# Side-chain chemistry at a minibinder interface with phosphomevalonate dehydratase

A tyrosine stands on a helix of the small subunit of archaeal phosphomevalonate dehydratase, offering both an aromatic ring and a hydroxyl group to a binding partner. The surface around it was the target of a 66-residue helical minibinder. All structures and binding effects described here were computed, and however plausible, none was measured.

Target sequence: MKHIQLKGRTISKGQVEGEAIVSHKPISFLGGVNDDGIIIDKENELYGKSIKDKIFVFPTGKGSTVGSYVIYALAKKGILKGIINSQCEVIVATGAILGKIPLVDNIDISKINNGDRVIINGDNGTIKLFKEE

Starting binder sequence: DLEEIEFELEPVVERIRELYKMMKKLEKKKGFDEEDNERYKRYMEELEELDYIQKKLISEYQREQQ

Here is the predicted structure of the unmutated complex.
């Protein structure tokens, strides 16, 4: 078991560990993720999969500013526990901050695969990423 | 301070949610008239104002977090 440390920017503080679930496409939380944390965007490679208990990795958010409320609601339900972005936009930042979801951006997400164990350290802006050798 | 900014952000997000619900209700209305159109425009304008406020507050939050 080897690990890689990535340095990014803290958007929302906190530390969390979990299994990565990775979308290579931007995420619209309004209309793309349902109330139970299931990806419902049929054009996303994660269609039908759950983000519950995962670290959700995606390049950036898109769509309606209502997405901030969706993220906040998912956080209050204990479904969304951590986010890693390439470039975080205001919709996602707002939702994560209010929902107390650790979030680090400016990360090369191509280094993170589905199923990787990751640790977000939002207190110093680092990601620890564990890989099989 | 960060808690004060969070306190200011919360009602912004709640109001965005409220506006969305009202706009979806209008979008489903049969017989969409001129008065409905004027209300929809006002809701859109308010959303633009809230988006500006949200961006300003997030920018301030990031500066204070440094």

That tyrosine, target Y69, shared a helix with T65, V66, S68 and Y72. A second target helix supplied V90, A93, T94, I97 and L98, while T10, I11, K13, L30 and K100 lay on nearby strands and loops. Each mutant of the binder was built from, and compared with, the best design so far, called the incumbent.

## Binder helix 2 against target V90 and T94

The first mutant was E10R+I58K. Binder E10, on helix 1, had only grazed target Y72 and L98, whereas I58, on helix 2, had packed against target V90, A93 and T94. With these mutations applied, predicted binding went down sharply. No reliable pose emerged. A lysine charge on a largely nonpolar patch was a plausible cause, although R10 may have contributed.

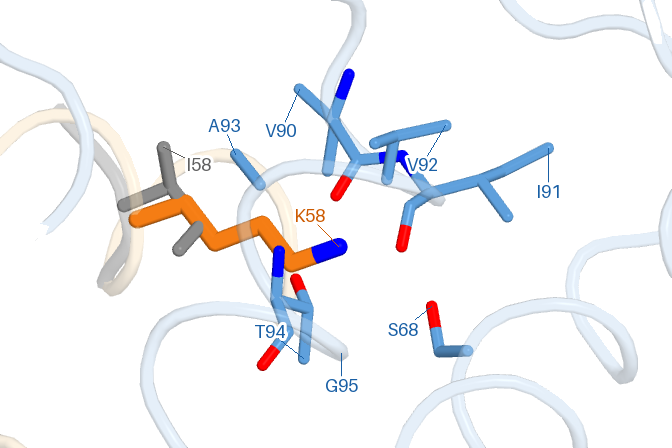
I58K, laid onto the earlier design's pose near target V90, A93 and T94, with the old side chain in gray, the new one in orange and target residues in blue. In every panel, a dashed line is a polar contact in that particular model; the text counts only contacts that most of the models share.

Q54Y replaced a helix 2 glutamine that had hydrogen-bonded to target S68 and T94 and rested against V90 and T94. Through this single mutation, predicted affinity fell steeply. The mutant could not be placed on the target with confidence. A rigid ring was probably too large for the space between the two target helices and unable to reproduce the amide's hydrogen bonds.

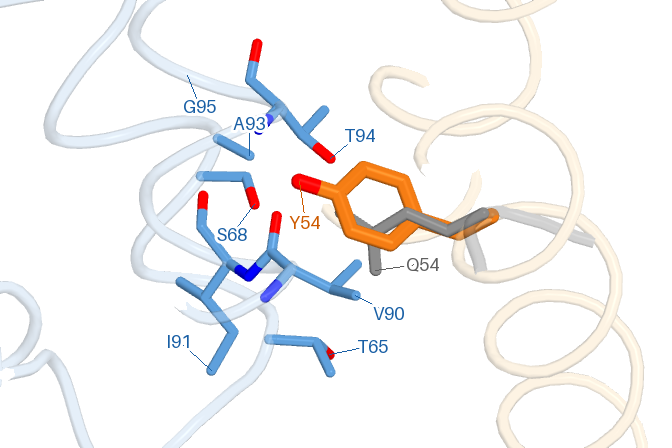
Q54Y, laid onto the earlier design's pose among target S68, V90 and T94.

Y52K+I58V altered binder Y52, which had no stable target contact, and I58, which lay on target V90, A93 and T94. This variant was predicted to bind more tightly than the starting design and became the incumbent. K52 also made no stable contact, and V58 kept V90 and T94 while giving up A93. The smaller branched side chain may have let the helix settle more comfortably, but the two mutations were not separated.

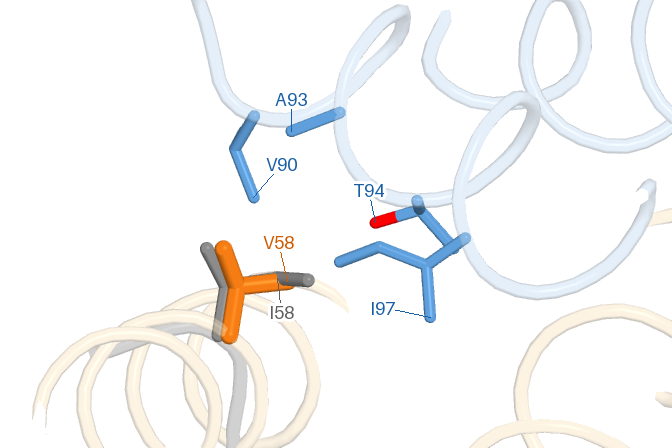
I58V beside target V90, A93 and T94.

V58Y enlarged the binder valine now seated on target V90 and T94. Once it was introduced, the binder was predicted to bind much more loosely. Y58 reached target V90, A93 and I97 but left T94. Binder R17 lost a hydrogen bond to target Y69, and binder Q62 lost its packing and backbone hydrogen bond with target I11. These scattered losses suggested that the ring had shifted the binder.

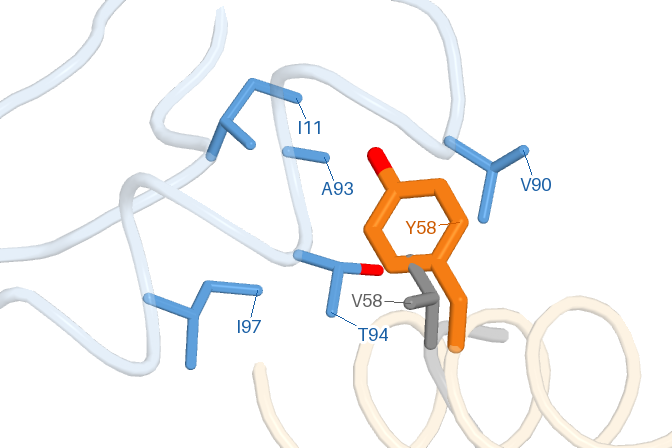
V58Y near target V90, A93, T94 and I97.

## Contacts along target T94, I97 and L98

L9Y+L47E changed binder L9, which packed on target T94 and L98, and L47, a helix 2 residue without a lasting contact. The binder bearing both fell far short of the incumbent in the prediction. Y9 scarcely reached L98, while E47 hydrogen-bonded to target S64 and the backbone of T65. Helix 1 gained contacts with target K13, Y69 and Y72, but lost packing on S68 and T65 and the hydrogen bond from binder E10 to target Y72. The new polar contacts may have failed to repay the lost leucine packing and the cost of stripping water from a carboxylate.

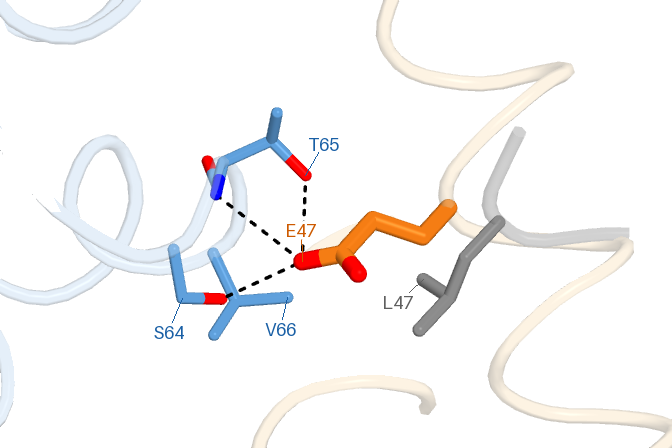
L47E beside target S64, T65 and V66.

Q54L+Y61F removed polar groups from binder Q54, the hydrogen-bond partner of target S68 and T94, and from Y61, which lay against target I97. This mutant was expected to bind far less avidly than the incumbent. F61 still packed on I97, but L54 retained only packing on T94. Leucine cannot hydrogen-bond to serine or threonine hydroxyls, making position 54 the likelier source of the loss.

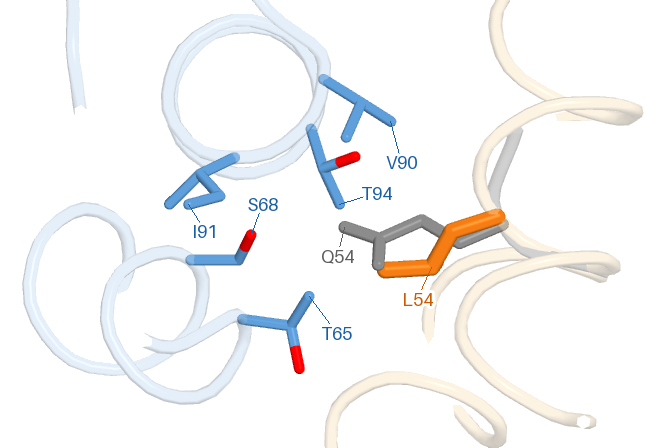
Q54L among target S68, V90 and T94.

L9R+R17Y replaced two helix 1 residues: L9, on target T94 and L98, and R17, which packed against target Y69 and hydrogen-bonded to it. When both mutations were applied, computed binding dropped severely. No dependable pose was obtained. Arginine seemed poorly suited to the nonpolar contact that L9 had made, though an effect of Y17 could not be excluded.

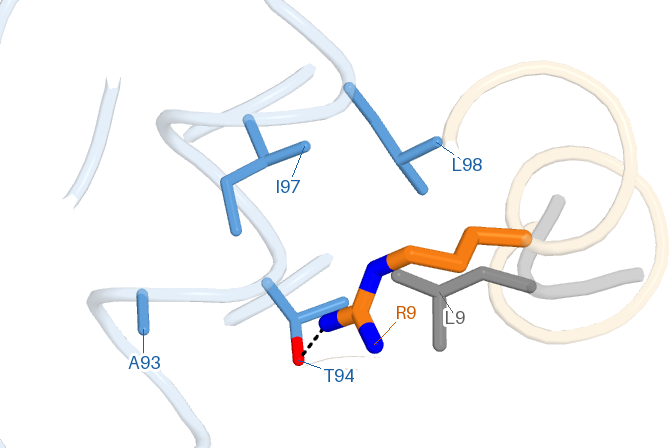
L9R near target T94, I97 and L98.

## The flanks at target L30 and K100

Y20M exchanged the binder ring that covered target L30 and V66 for a flexible nonpolar chain. With this modification, predicted affinity fell. M20 kept V66 and touched Y69 but no longer reached L30. Binder I16 moved from target T65 to Y69, binder R17 lost its hydrogen bond to Y69, and binder Q54 lost contact with target V90. The broad ring probably spanned L30 and V66 in a way that methionine could not.

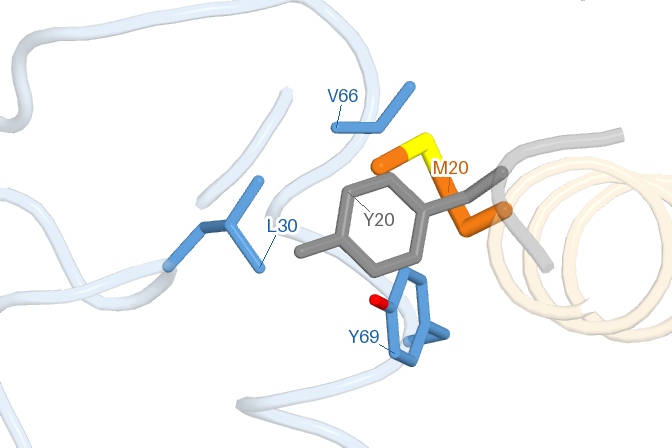
Y20M near target L30, V66 and Y69.

Y20E+K55L changed the same tyrosine, on target L30 and V66, together with binder K55, which rested on target V90. The variant was predicted to bind much less tightly than the incumbent. L55 preserved the V90 contact, whereas E20 touched only V66. Binder D51 gained a hydrogen bond to target T65, and binder E10 lost its own to target Y72. Uncovering L30 and placing a charge beside V66 offered the simplest explanation, although K55L was not tested alone.

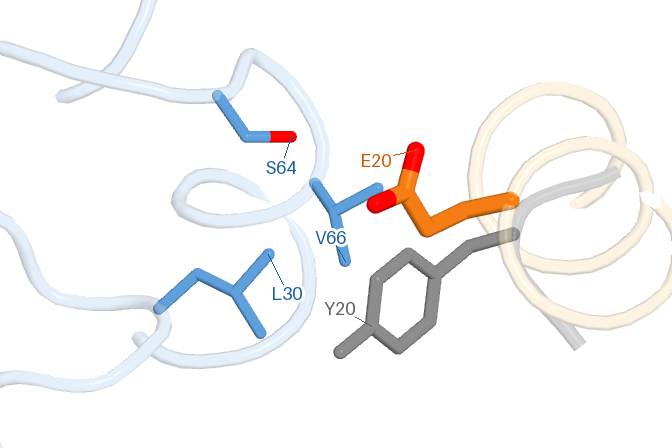
Y20E near target L30 and V66.

E6D+Y20R shortened binder E6, which packed on target I97 and formed a salt bridge with K100, and removed the Y20 ring from target L30 and V66. With this pair in place, modelled binding was far looser, and the pose was uncertain. Aspartate may have been too short to serve both I97 and K100, and arginine again brought charge to a nonpolar patch. Either could have accounted for the result.

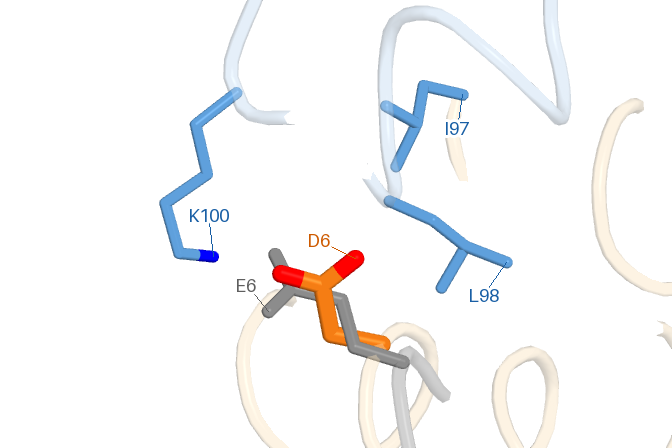
E6D near target I97, L98 and K100.

## The face bearing target Y69, Y72 and I97

Q54L+Y61H again removed the binder amide bonded to target S68 and T94, this time with histidine replacing the tyrosine on target I97. The binder bearing these mutations was predicted to underperform the incumbent, though less severely than Q54L+Y61F had. H61 kept I97, and L54 once more touched only T94. The shared loss of hydrogen bonds pointed to Q54L, but the contacts did not explain the milder penalty.

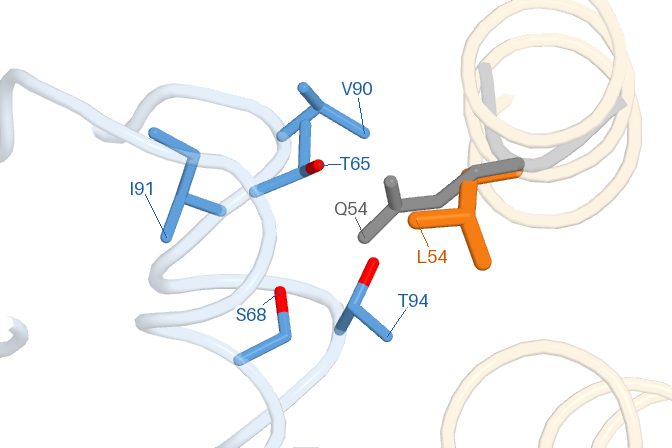
Q54L beside target S68, V90 and T94.

E10N shortened and neutralized a binder glutamate that, in the incumbent, hydrogen-bonded to target Y72. The mutant was expected to bind less avidly. N10 only brushed target Y72 and L98, apparently giving up the hydrogen bond without supplying useful packing in return.

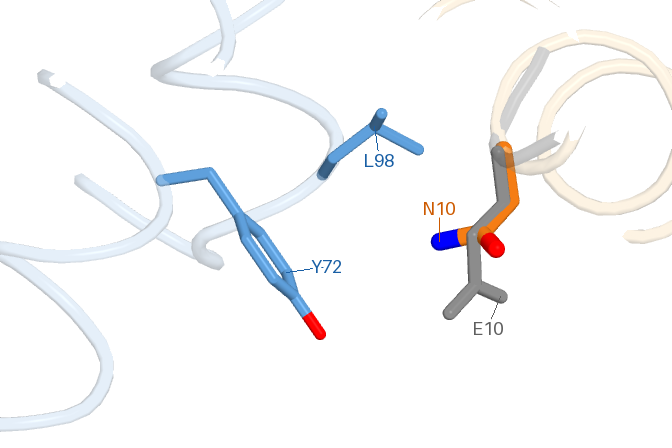
E10N near target Y72 and L98.

R17I+Y61H replaced binder R17, which packed on and hydrogen-bonded to target Y69, and Y61, which lay on target I97. When these were applied, predicted binding stayed about flat, and the incumbent was retained. I17 still packed on Y69, and H61 on I97. The arginine's hydrogen bond therefore appeared dispensable.

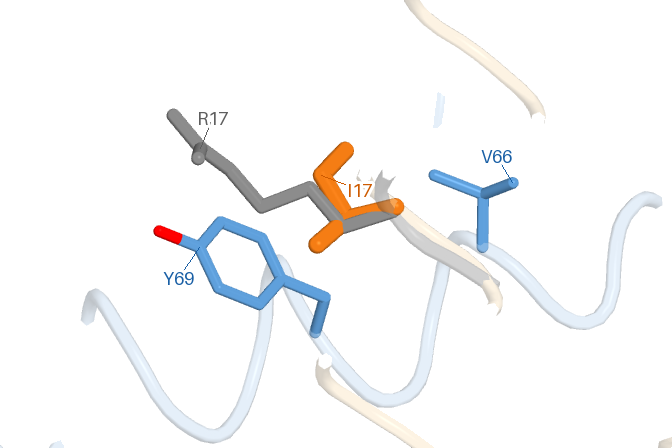
R17I near target V66 and Y69.

E10L put a nonpolar side chain in place of the binder glutamate bonded to target Y72. Through this mutation, predicted affinity rose, and the mutant became the incumbent. L10 packed on both target Y72 and L98, while binder R17 lost its hydrogen bond to target Y69. Unlike asparagine, leucine replaced the polar contact with hydrophobic packing, which probably suited the ring and its aliphatic neighbor better than a carboxylate had.

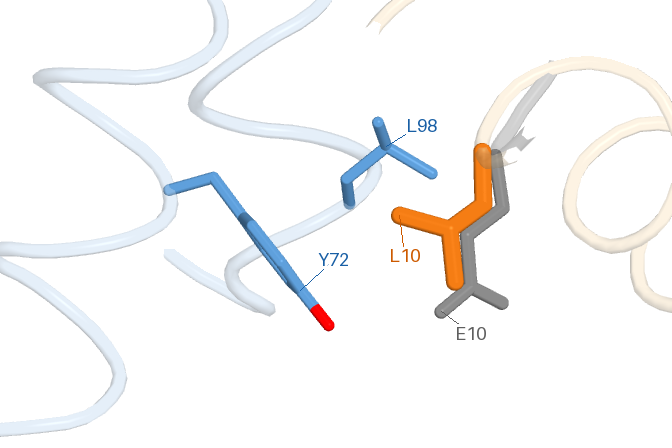
E10L between target Y72 and L98.

R17G+L19I removed the binder side chain still resting on target Y69 and altered L19, which had no persistent target contact. This variant was predicted to bind more tightly than the incumbent and replaced it. G17 made only a glancing contact with Y69, and I19 made no stable one. Elsewhere, binder V13 gained target Y72, binder L47 gained V66, and binder D51 hydrogen-bonded to T65, while binder Q54 lost its hydrogen bond to T94. Glycine usually destabilizes helices, but removing the arginine may have allowed a closer fit. Neither mutation could be credited individually.

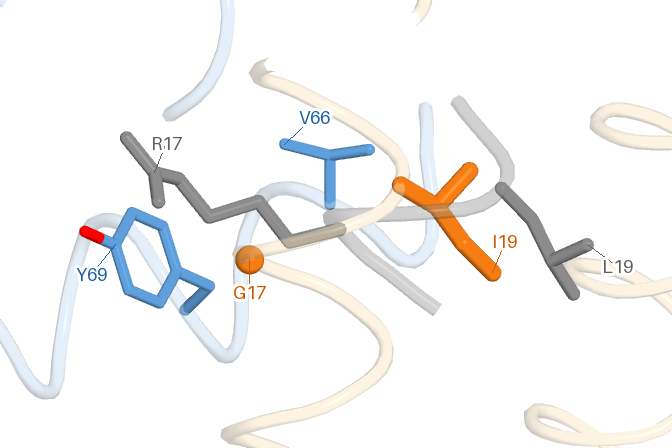
R17G and L19I, with target V66 and Y69.

Y61H, now on its own, replaced the binder tyrosine on target I97. Once it was introduced, the binder was predicted to bind about as before, so the incumbent was kept. H61 maintained the I97 contact, suggesting that either ring sufficed and supporting Q54L as the main liability in Q54L+Y61H.

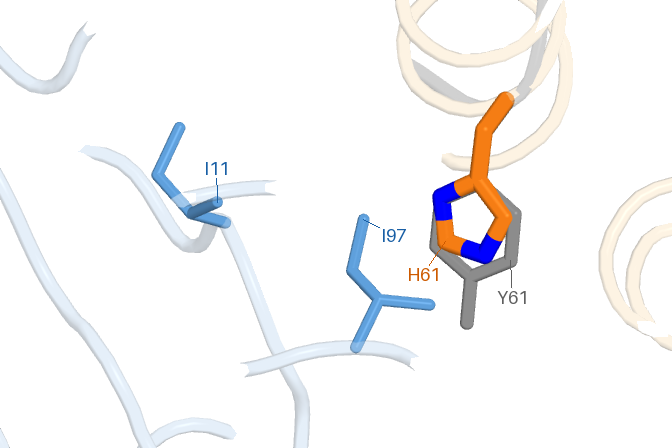
Y61H near target I11 and I97.

## The complex as a whole

The best design carried E10L+R17G+L19I+Y52K+I58V. It was predicted to bind far better than the starting design, with a confidently modelled interface.

Final binder sequence: DLEEIEFELLPVVERIGEIYKMMKKLEKKKGFDEEDNERYKRYMEELEELDKIQKKLVSEYQREQQ

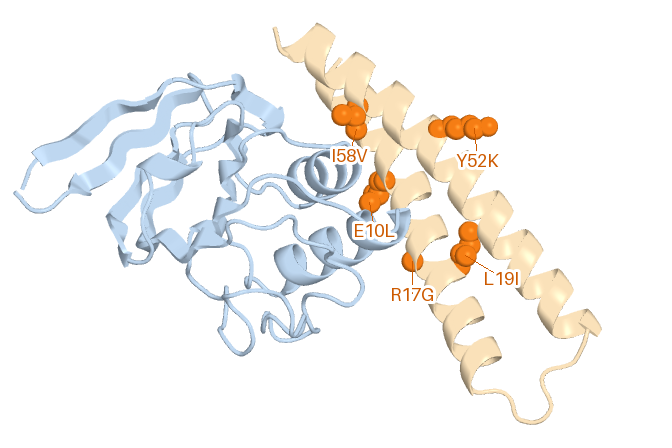
The final complex, with the target in pale blue, the binder in pale orange and side chains that differ from the start as orange spheres.

## What the target asks of a binder

On binder helix 1, the predictions favored aliphatic residues against the target's nonpolar surfaces: L9 on L98, L10 across Y72 and L98, V13 among S68, Y69, Y72 and L98, and I16 on T65 and V66. They also favored the binder Y20 ring over target L30 and V66. Binder E6 retained its salt bridge to target K100, although its importance was not isolated, and position 17 did not need a large side chain.

On binder helix 2, they favored glutamine at 54, hydrogen-bonded to target S68, and a compact branched residue at 58 on target V90 and T94. Tyrosine or histidine served at 61 against target I97. Binder L47, D51, K55 and Q65 completed the modelled interface at target V66, T65, V90 and the T10–K13 segment, respectively.

The predictions disfavored tyrosine at binder positions 54 and 58, asparagine at 10 and methionine at 20. With less certainty, because these came from paired mutations, they also argued against leucine at 54, tyrosine at 9, and charged residues at 9, 20 and 58.